Interviewer: The target is a DUF6194 domain-containing protein, with this sequence: MDVTEIRRHIVDTLPGTDVLEAAGDLFFVHDPDRDLPDARRIPWATIVTSNAYDDGSDLDRPGVFRLNVGLTKDEFARRFPAGGEHDPTALDVLLPHPTYGDRYWACVLNPDTTWPEVRDLLARGHARAVRRHAAAAARREASRGATGRVPEVEGGTRPTTSG

The starting minibinder is: DLAEELRKAFLEIAKEVREKYKNPAAEWIGEKYFSQFLSLDPEKLSDEELRQKFKELAEKMREEVEEAAKYIDE

Folding the sequences together gives this model.
């Protein structure tokens, strides 16, 4: 999978994704109405392509890029048990993010055999971004319309893994 | 030259901001303002104009990252 193929997969399969571009890097934000201010455009996934801004993975090698995605604490802990050693420059290996690993971000440089797992992590990261957006909208509506809290919707569940 | 010096200075400020806040929003916001700095044409700007633009972009980056930090735990 290259940058173009990954971008196409995300846009075609993960609804409401806006793709922001800066300095040759891509930022995937859930903004279905295209109305978020910049301070609320929090990416759920990114692609970085050079050492110009982020030098944690030696990205100035020809054709090398790093795909980054946010995980839950439990997902992160399951994949990266304490005491593991990680080479942040290794290709096609699921790794803790070199900067944001303490915020449960993971990454893969040039996913190839890892792509099926990366695709699942992207779908999960997107689903969390969708829920975060919906929850923020509900809080804004509650602040406008009433003195009471918005009632919680019954039966909220985590998204199921799809293969 | 001055453009190169300011480019390196911007990246140092961006590094400080990333270390201070450690949040993914700092990447997008930092790269947004870095990209705006890189889009300036040094042949069309005086040294003083280039320094002023650098200061404005760096200040906006710091302010927006600080604002975004309020939402990172949502």
């Amino acid at each position: 999978m290259d940058v173009t193929e990954i971008r196409r997969h995300i846009v075609d399969t993960l609804p409401g994704t806006d793709v922001l571009e800066a300095a040759g890097d891509l930022f995937f934000v859930h903004d279905p109405d295209r109305d978020l201010p910049d301070a609320r455009r929090i990416p759920w996934a990114t692609i970085v392509t050079s050492n110009a801004y982020d030098d944690g993975s030696d990205l100035d090698r020809p054709g090398v890029f790093r795909l980054n995605v946010g995980l839950t604490k439990d997902e992160f802990a399951r994949r990266f048990p304490a005491g593991g050693e990680h080479d942040p420059t290794a290709l096609d290996v699921l790794l803790p993010h070199p900067t944001y690993g303490d915020r449960y971000w993971a990454c893969v440089l040039n996913p190839d055999t890892t792509w099926p797992e990366v695709r699942d992590l992207l779908a999960r990261g997107h689903a969390r971004a969708v829920r975060r957006h919906a929850a923020a909208a509900a809080r804004r509506e509650a602040s406008r319309g009433a003195t009471g809290r918005v009632p919680e919707v019954e039966g909220g569940t985590r998204p199921t893994t799809s293969g | 030259d001055l453009a190169e010096e300011l480019r390196k200075a911007f990246l140092e400020i961006a590094k400080e901001v990333r270390e201070k806040y450690k949040n993914p929003a700092a990447e997008w916001i930092g790269e947004k303002y870095f990209s705006q700095f890189l889009s300036l044409d040094p042949e069309k700007l005086s040294d003083e104009e280039l320094r002023q633009k650098f200061k404005e972009l760096a200040e906006k980056m710091r302010e927006e990252v600080e604002e975004a930090a309020k939402y990172i735990d949502e």

Designer: Every structure and outcome we discuss comes from prediction, not measurement.

Interviewer: In your opinion, does K22Y+G30Y+E64F+D73Y push the binder's predicted affinity up or down?

Designer: Far down. In the starting binder, the K22 backbone hydrogen-bonds to target R103, G30 grazes target Y53, D73 grazes target R103, and E64 sits near the like-charged target D38. With aromatic rings at all four positions, the binder has no reliable placement. The added bulk may not fit, but I can't blame any single swap. The starting sequence remains our working design.

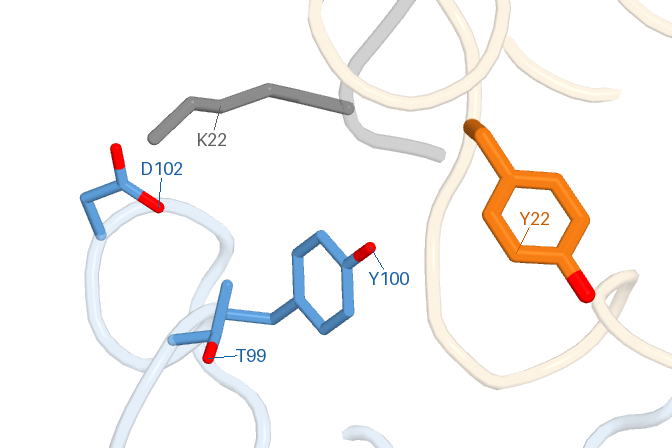
K22Y is shown near target T99, Y100 and D102, with the old side chain in gray, the new one in orange and target residues in blue. Dashes in these pictures mark polar contacts in a single prediction; some don't hold up in repeat predictions, and the text doesn't count them.

Interviewer: Rank N23E against the working design: which is expected to bind more strongly?

Designer: Neither; they look equivalent in the prediction. The binder's loop residue N23 only brushes target Y100, whereas glutamate forms a salt bridge with target R103. Elsewhere, binder Y71 gains target I42 and binder S35 loses target A22. The new charge pair may only repay the cost of shedding water. The swap isn't kept.

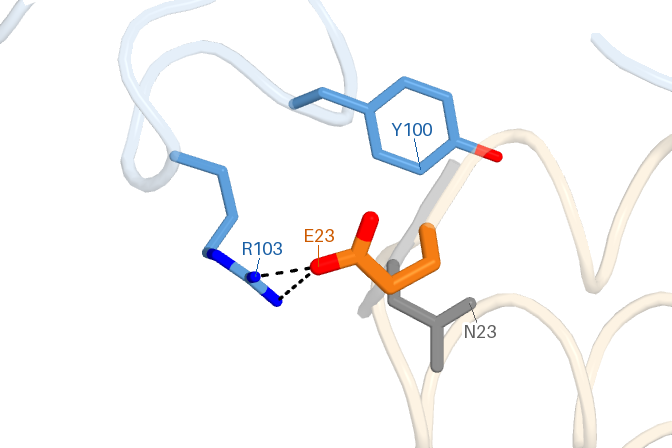
N23E is shown with target Y100 and R103.

Interviewer: Would P24Q+E31M be a step backward?

Designer: No, the prediction is more like standing still. Both sit in the binder's second helix. P24 rests against target W105, and glutamine reaches target P43 and Y100 as well. Methionine at 31 keeps target F27 and Y53, and trades the glutamate's like-charge contact with target D25 for packing against target A22. However, binder F34 loses target Y53, so gains and losses may cancel. Neither swap is carried forward.

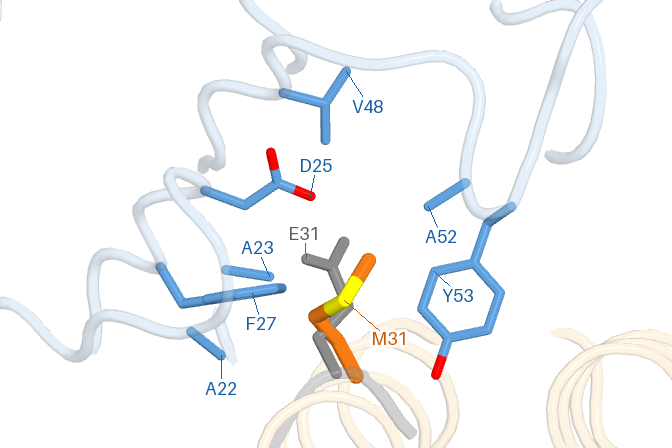
E31M is shown among target A22, D25, F27 and Y53.

Interviewer: Does E16K+V17A do anything to binding at all?

Designer: Not really, it's predicted to be neutral. Neither first-helix position holds a lasting contact with the target, before or after, which probably explains why reversing a charge and trimming a side chain matter so little. Binder K22 picks up target Y100, but the working design stays as it is.

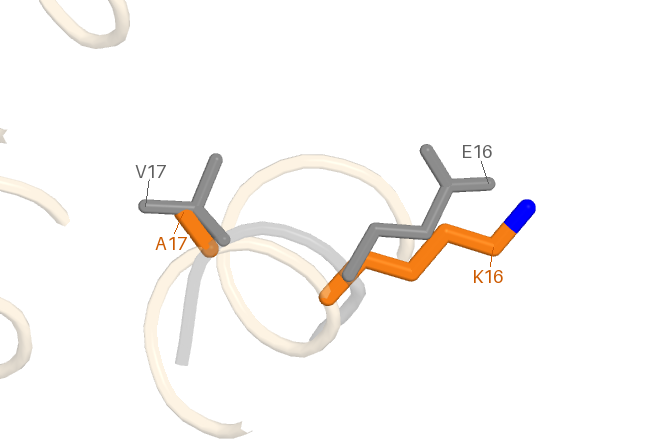
E16K+V17A is shown with the old binder laid onto the new pose and no target residue close enough to draw.

Interviewer: True or false: relative to the working design, R18V would favor binding.

Designer: False; modelled binding is about the same. Arginine and valine both lie against target Y53 from the first helix, so a short nonpolar side chain seems sufficient. Binder K15 and E64 gain packing contacts, while binder E27, F34 and S35 lose some. This step isn't adopted.

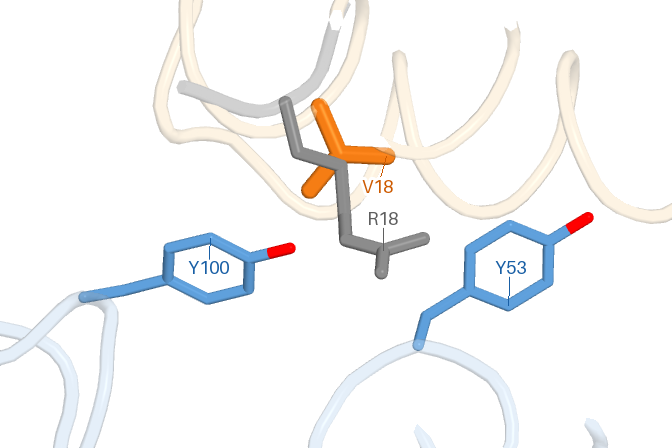
R18V is shown with target Y53 and Y100.

Interviewer: Which way does A68L move the predicted affinity?

Designer: Neither direction, it seems. A68, in the binder's third helix, touches target A39, and leucine extends to target I42. Binder Y71 also reaches that isoleucine, while binder S35 loses target A22. There appears to be room for leucine but little reward, so alanine stays.

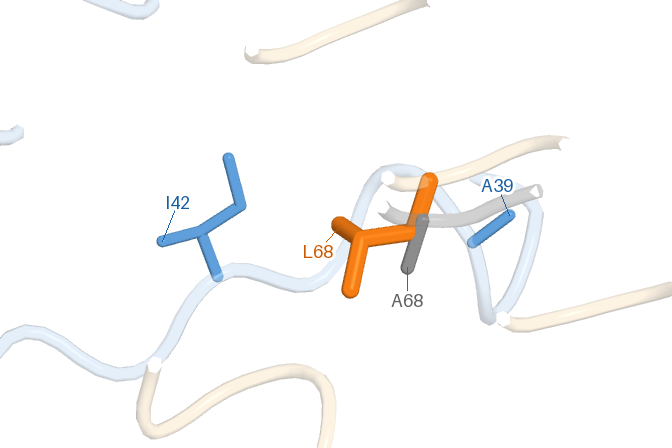
A68L is shown with target A39 and I42.

Interviewer: Which binds more strongly, E31S+A68Y+Y71L+E74L or the working design?

Designer: The working design, by prediction, so we keep it. Serine at 31 retains target F27 and Y53 and is clear of target D25. In the third helix, tyrosine at 68 hardly reaches target A39, where alanine sits snugly, and leucine at 71 meets target A39 instead of R40. Leucine at the tail gives up binder E74's salt bridge with target R139. Binder E67 also loses target A39, though binder L11 gains target A52. A looser hold by the binder's C-terminal end is plausible, but no swap is isolated.

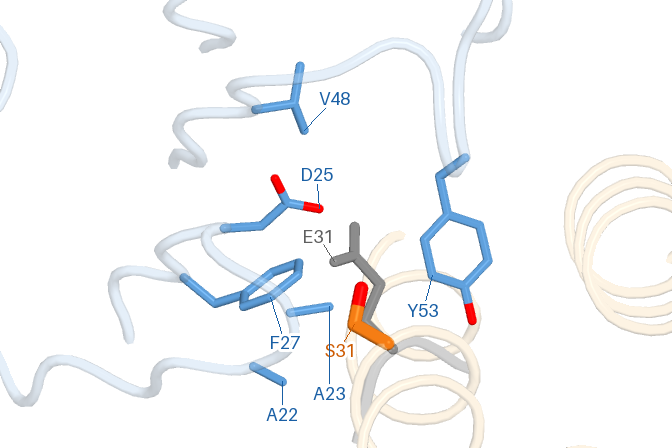
E31S is shown among target A22, D25, F27 and Y53.

Interviewer: Would G30R set this binder back?

Designer: No, it's predicted to hold level. G30, in the binder's second helix, just skims target Y53. Arginine lies against that ring and hydrogen-bonds to target Y53 and Y100. Binder P24 gains target R103, but binder A14 loses target Y53. Perhaps the cost of immobilizing a long side chain offsets the new bonds. Glycine stays.

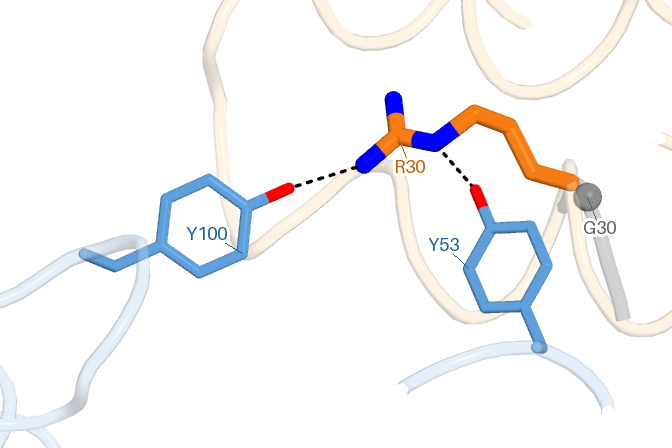
G30R is shown with target Y53 and Y100.

Interviewer: Does A25T have any effect on binding?

Designer: Yes, it strengthens predicted binding. Alanine, early in the second helix, sits against target I42, while threonine lightly touches target D38, R41, I42 and P43. Those faint contacts hardly explain the gain. Farther off, binder K15 now hydrogen-bonds to the backbone of target A52 and leans on target Y53, and binder R18 forms a salt bridge with target D54, although binder S35 loses target A22. I infer that the branched side chain subtly reseats the binder. A25T enters the working design.

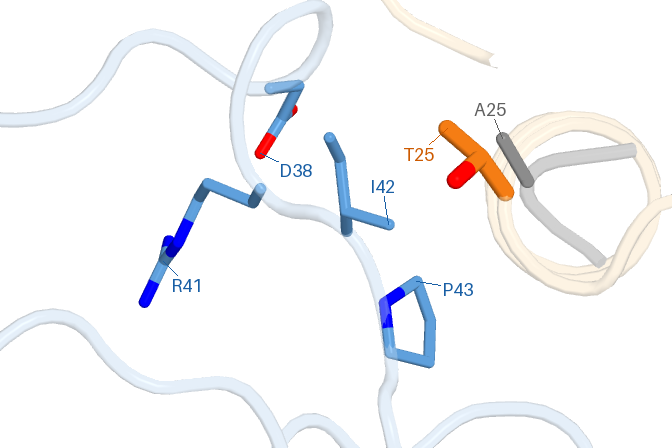
A25T is shown with target D38, R41, I42 and P43.

Interviewer: True or false: on this working design, N23S+I29W would favor binding.

Designer: False; it's predicted to disfavor binding. At loop position 23, asparagine grazes target Y100, and serine grazes target W105 too. In the second helix, binder I29 has no stable target contact, whereas tryptophan presses against target A39, I42 and P43. But the binder shifts. Despite gains that include a salt bridge from binder E74 to target R139, binder K15 loses its hydrogen bond, and binder K22 and P24 lose target Y100 and P43, respectively. The shift may cost more than the new packing supplies, so this step isn't kept.

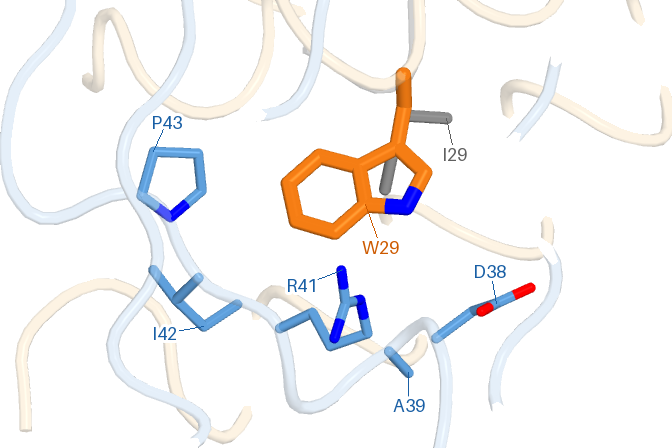
I29W is shown with target A39, I42, P43 and their neighbors.

Interviewer: Does R18V+N23S+I29W+I72E send the expected affinity up or down?

Designer: Up. Valine at 18 exchanges the salt bridge with target D54 for packing against target Y53, and serine at 23 again makes only faint contacts. Tryptophan at 29 covers target A39, R41, I42 and P43. Glutamate at 72, in the tail, touches target I42 and makes a backbone hydrogen bond to target R132, where isoleucine has no firm contact. Binder T25 settles against target I42, P43 and W105, while binder L11, K15 and K22 lose contacts.

Adding R18V+I72E thus turns an unfavorable pair into a favorable set, even though R18V alone is neutral on the starting design. The swaps may depend on one another, and all four are carried forward.

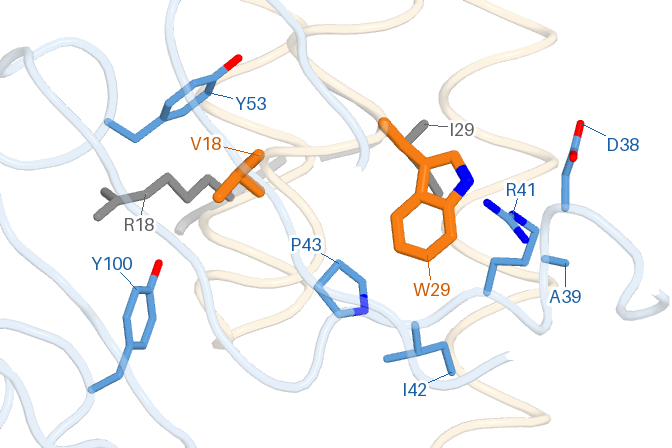
R18V and I29W are shown with target A39, R41, I42, P43, Y53 and Y100.

Interviewer: How does E19V+E27W+E64W+E72D rank against the working design?

Designer: The working design is predicted to bind far more strongly, and it stays. There, binder E19 brushes target Y100, binder E27 lies against target F27 and Y53, and binder E72 engages target I42 and R132. Binder E27 and E64 sit near target D54 and D38, respectively, so removing their charges might seem helpful. Yet the variant has no trustworthy pose from which to read contacts. Two more tryptophans may crowd the interface, though that is only a guess.

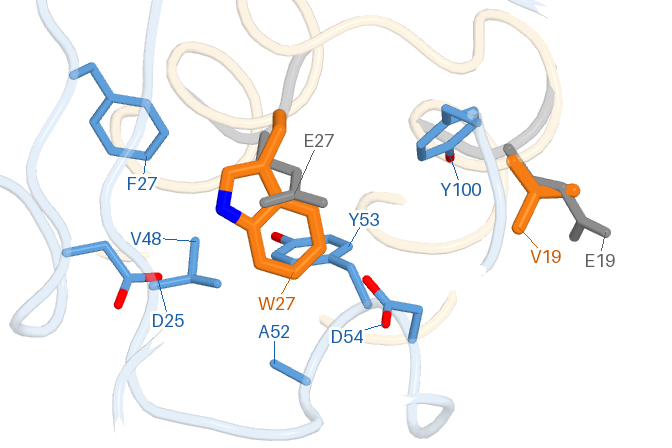
E27W and E19V are shown near target F27, Y53, D54 and Y100, with the variant laid onto the earlier design's pose.

Interviewer: Would P24L be a step backward?

Designer: Yes, predicted binding worsens sharply. Binder P24 nestles against target Y100 and W105, and with leucine there the complex can't be modelled with confidence. Proline suits the start of a helix, and its compact ring sits well against aromatic rings. It may not be indispensable, since glutamine is tolerated alongside E31M in the starting design. Leucine's branched shape may fit poorly, or the present interface may be less forgiving. Proline stays.

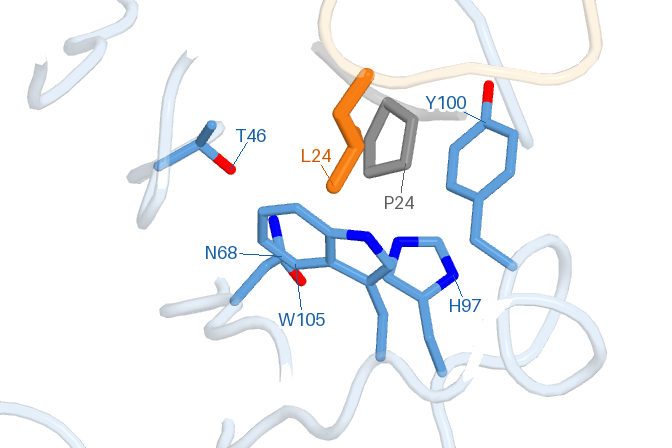
P24L is shown with target T46, N68, H97, Y100 and W105.

Interviewer: Does E31N+E64K change binding at all?

Designer: Yes, it's predicted to strengthen it. Both binder glutamates sit near like charges, E31 by target D25 and E64 by target D38. Asparagine at 31 hydrogen-bonds to target D25, Y53 and the A22 backbone, while packing against target A22, A23 and Y53. Lysine at 64, in the third helix, forms a salt bridge with target D38. Elsewhere, hydrogen bonds appear to target R103 and Y100, while binder K15 and T25 lose some packing. Each swap plausibly turns repulsion into attraction, but I can't divide the credit. Both join the working design.

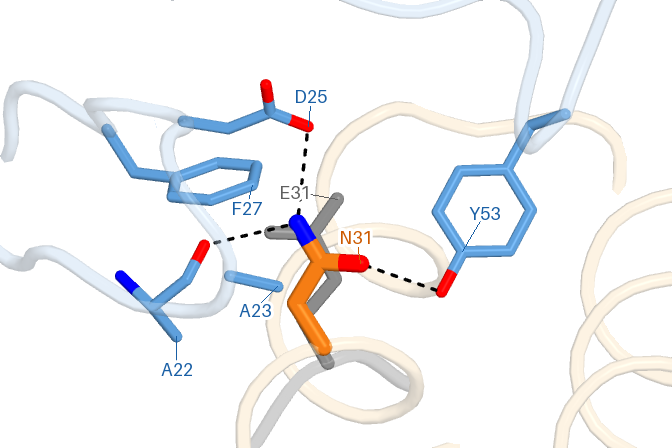
E31N is shown with target A22, A23, D25, F27 and Y53.

Interviewer: True or false: E72I would favor binding.

Designer: True, in the prediction. In the current working design, binder E72 only skims target I42 and R103. Restoring isoleucine brings back the backbone hydrogen bond to target R132. Binder T25 regains target I42, while binder Y21 loses its backbone bond to target R103. Since glutamate makes the same bond to target R132 in an earlier design, the side chain probably acts indirectly, through how the tail sits. The swap is kept.

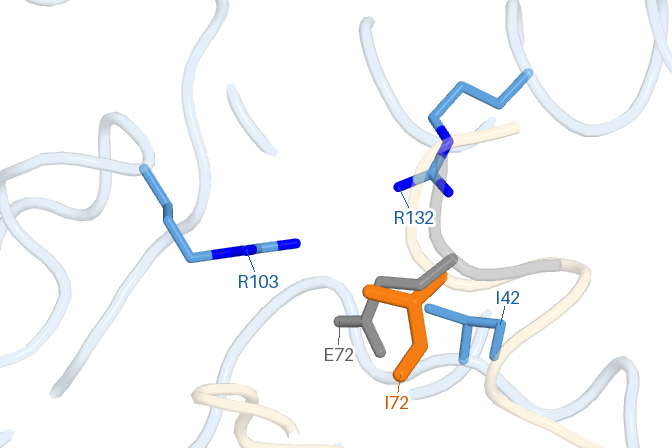
E72I is shown with target I42, R103 and R132.

Interviewer: What's your view of E27G+N31K+K64E+A68E: predicted affinity up or down?

Designer: Down by a long way, with no dependable pose. In the working design, binder E27 lies against target F27, Y53 and Y100, binder N31 makes its hydrogen bonds, binder K64 pairs with target D38, and binder A68 touches target A39. Glycine removes a side chain and can loosen a helix, lysine is unlikely to reproduce asparagine's bonds, and the glutamates add negative charge near target D38. Any of these could contribute, and none is kept.

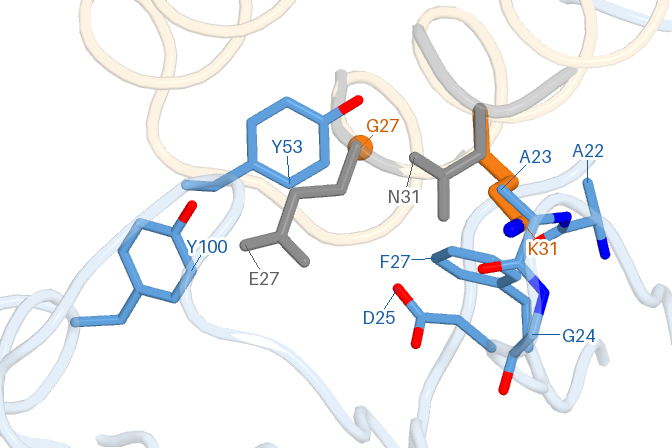
N31K and E27G are shown near target A22, D25, F27, Y53 and Y100, with the variant laid onto the earlier design's pose.

Interviewer: Which design is best overall?

Designer: The one carrying R18V+N23S+A25T+I29W+E31N+E64K, which has a confidently modelled interface and is predicted to bind far better than the start: DLAEELRKAFLEIAKEVVEKYKSPTAEWWGNKYFSQFLSLDPEKLSDEELRQKFKELAEKMREKVEEAAKYIDE

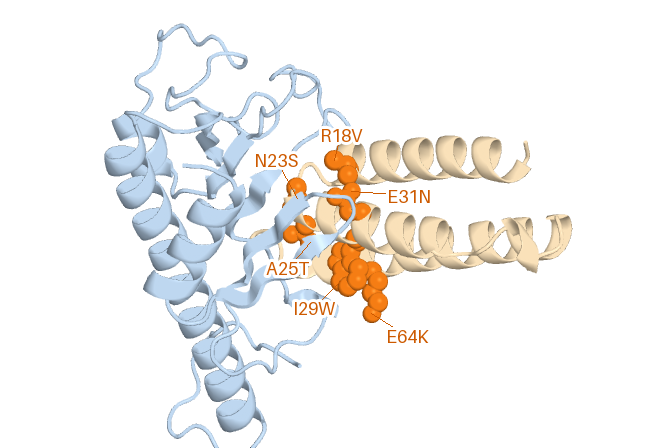
The whole final complex is shown with the target in pale blue, the binder in pale orange and the side chains that differ from the start as orange spheres.

Interviewer: What does this target want from a binder?

Designer: The predictions favor an interface built on the binder's second helix. That means compact P24 against target Y100 and W105, small branched T25 by target I42, E27 along target F27, Y53 and Y100, and W28 against target L20, A22 and F27. They favor, as a pair, a neutral hydrogen-bonding residue at binder 31 near target D25 and a positive one at binder 64 near target D38.

On the flanks, binder A14, K15 and V18 surround target Y53, and binder E67, A68 and Y71 cover target A39. In the tail, isoleucine is preferred to glutamate at 72 in the final setting, and the binder's acidic D73 and E74 meet target R103, R40 and R139.

The predictions argue against leucine at binder 24, adding several aromatics at once, or replacing several of these polar contacts together. Extra contacts alone often bring nothing, and binder W29 is favored only in the company of other swaps, so judge a bulky residue by what happens across the whole interface.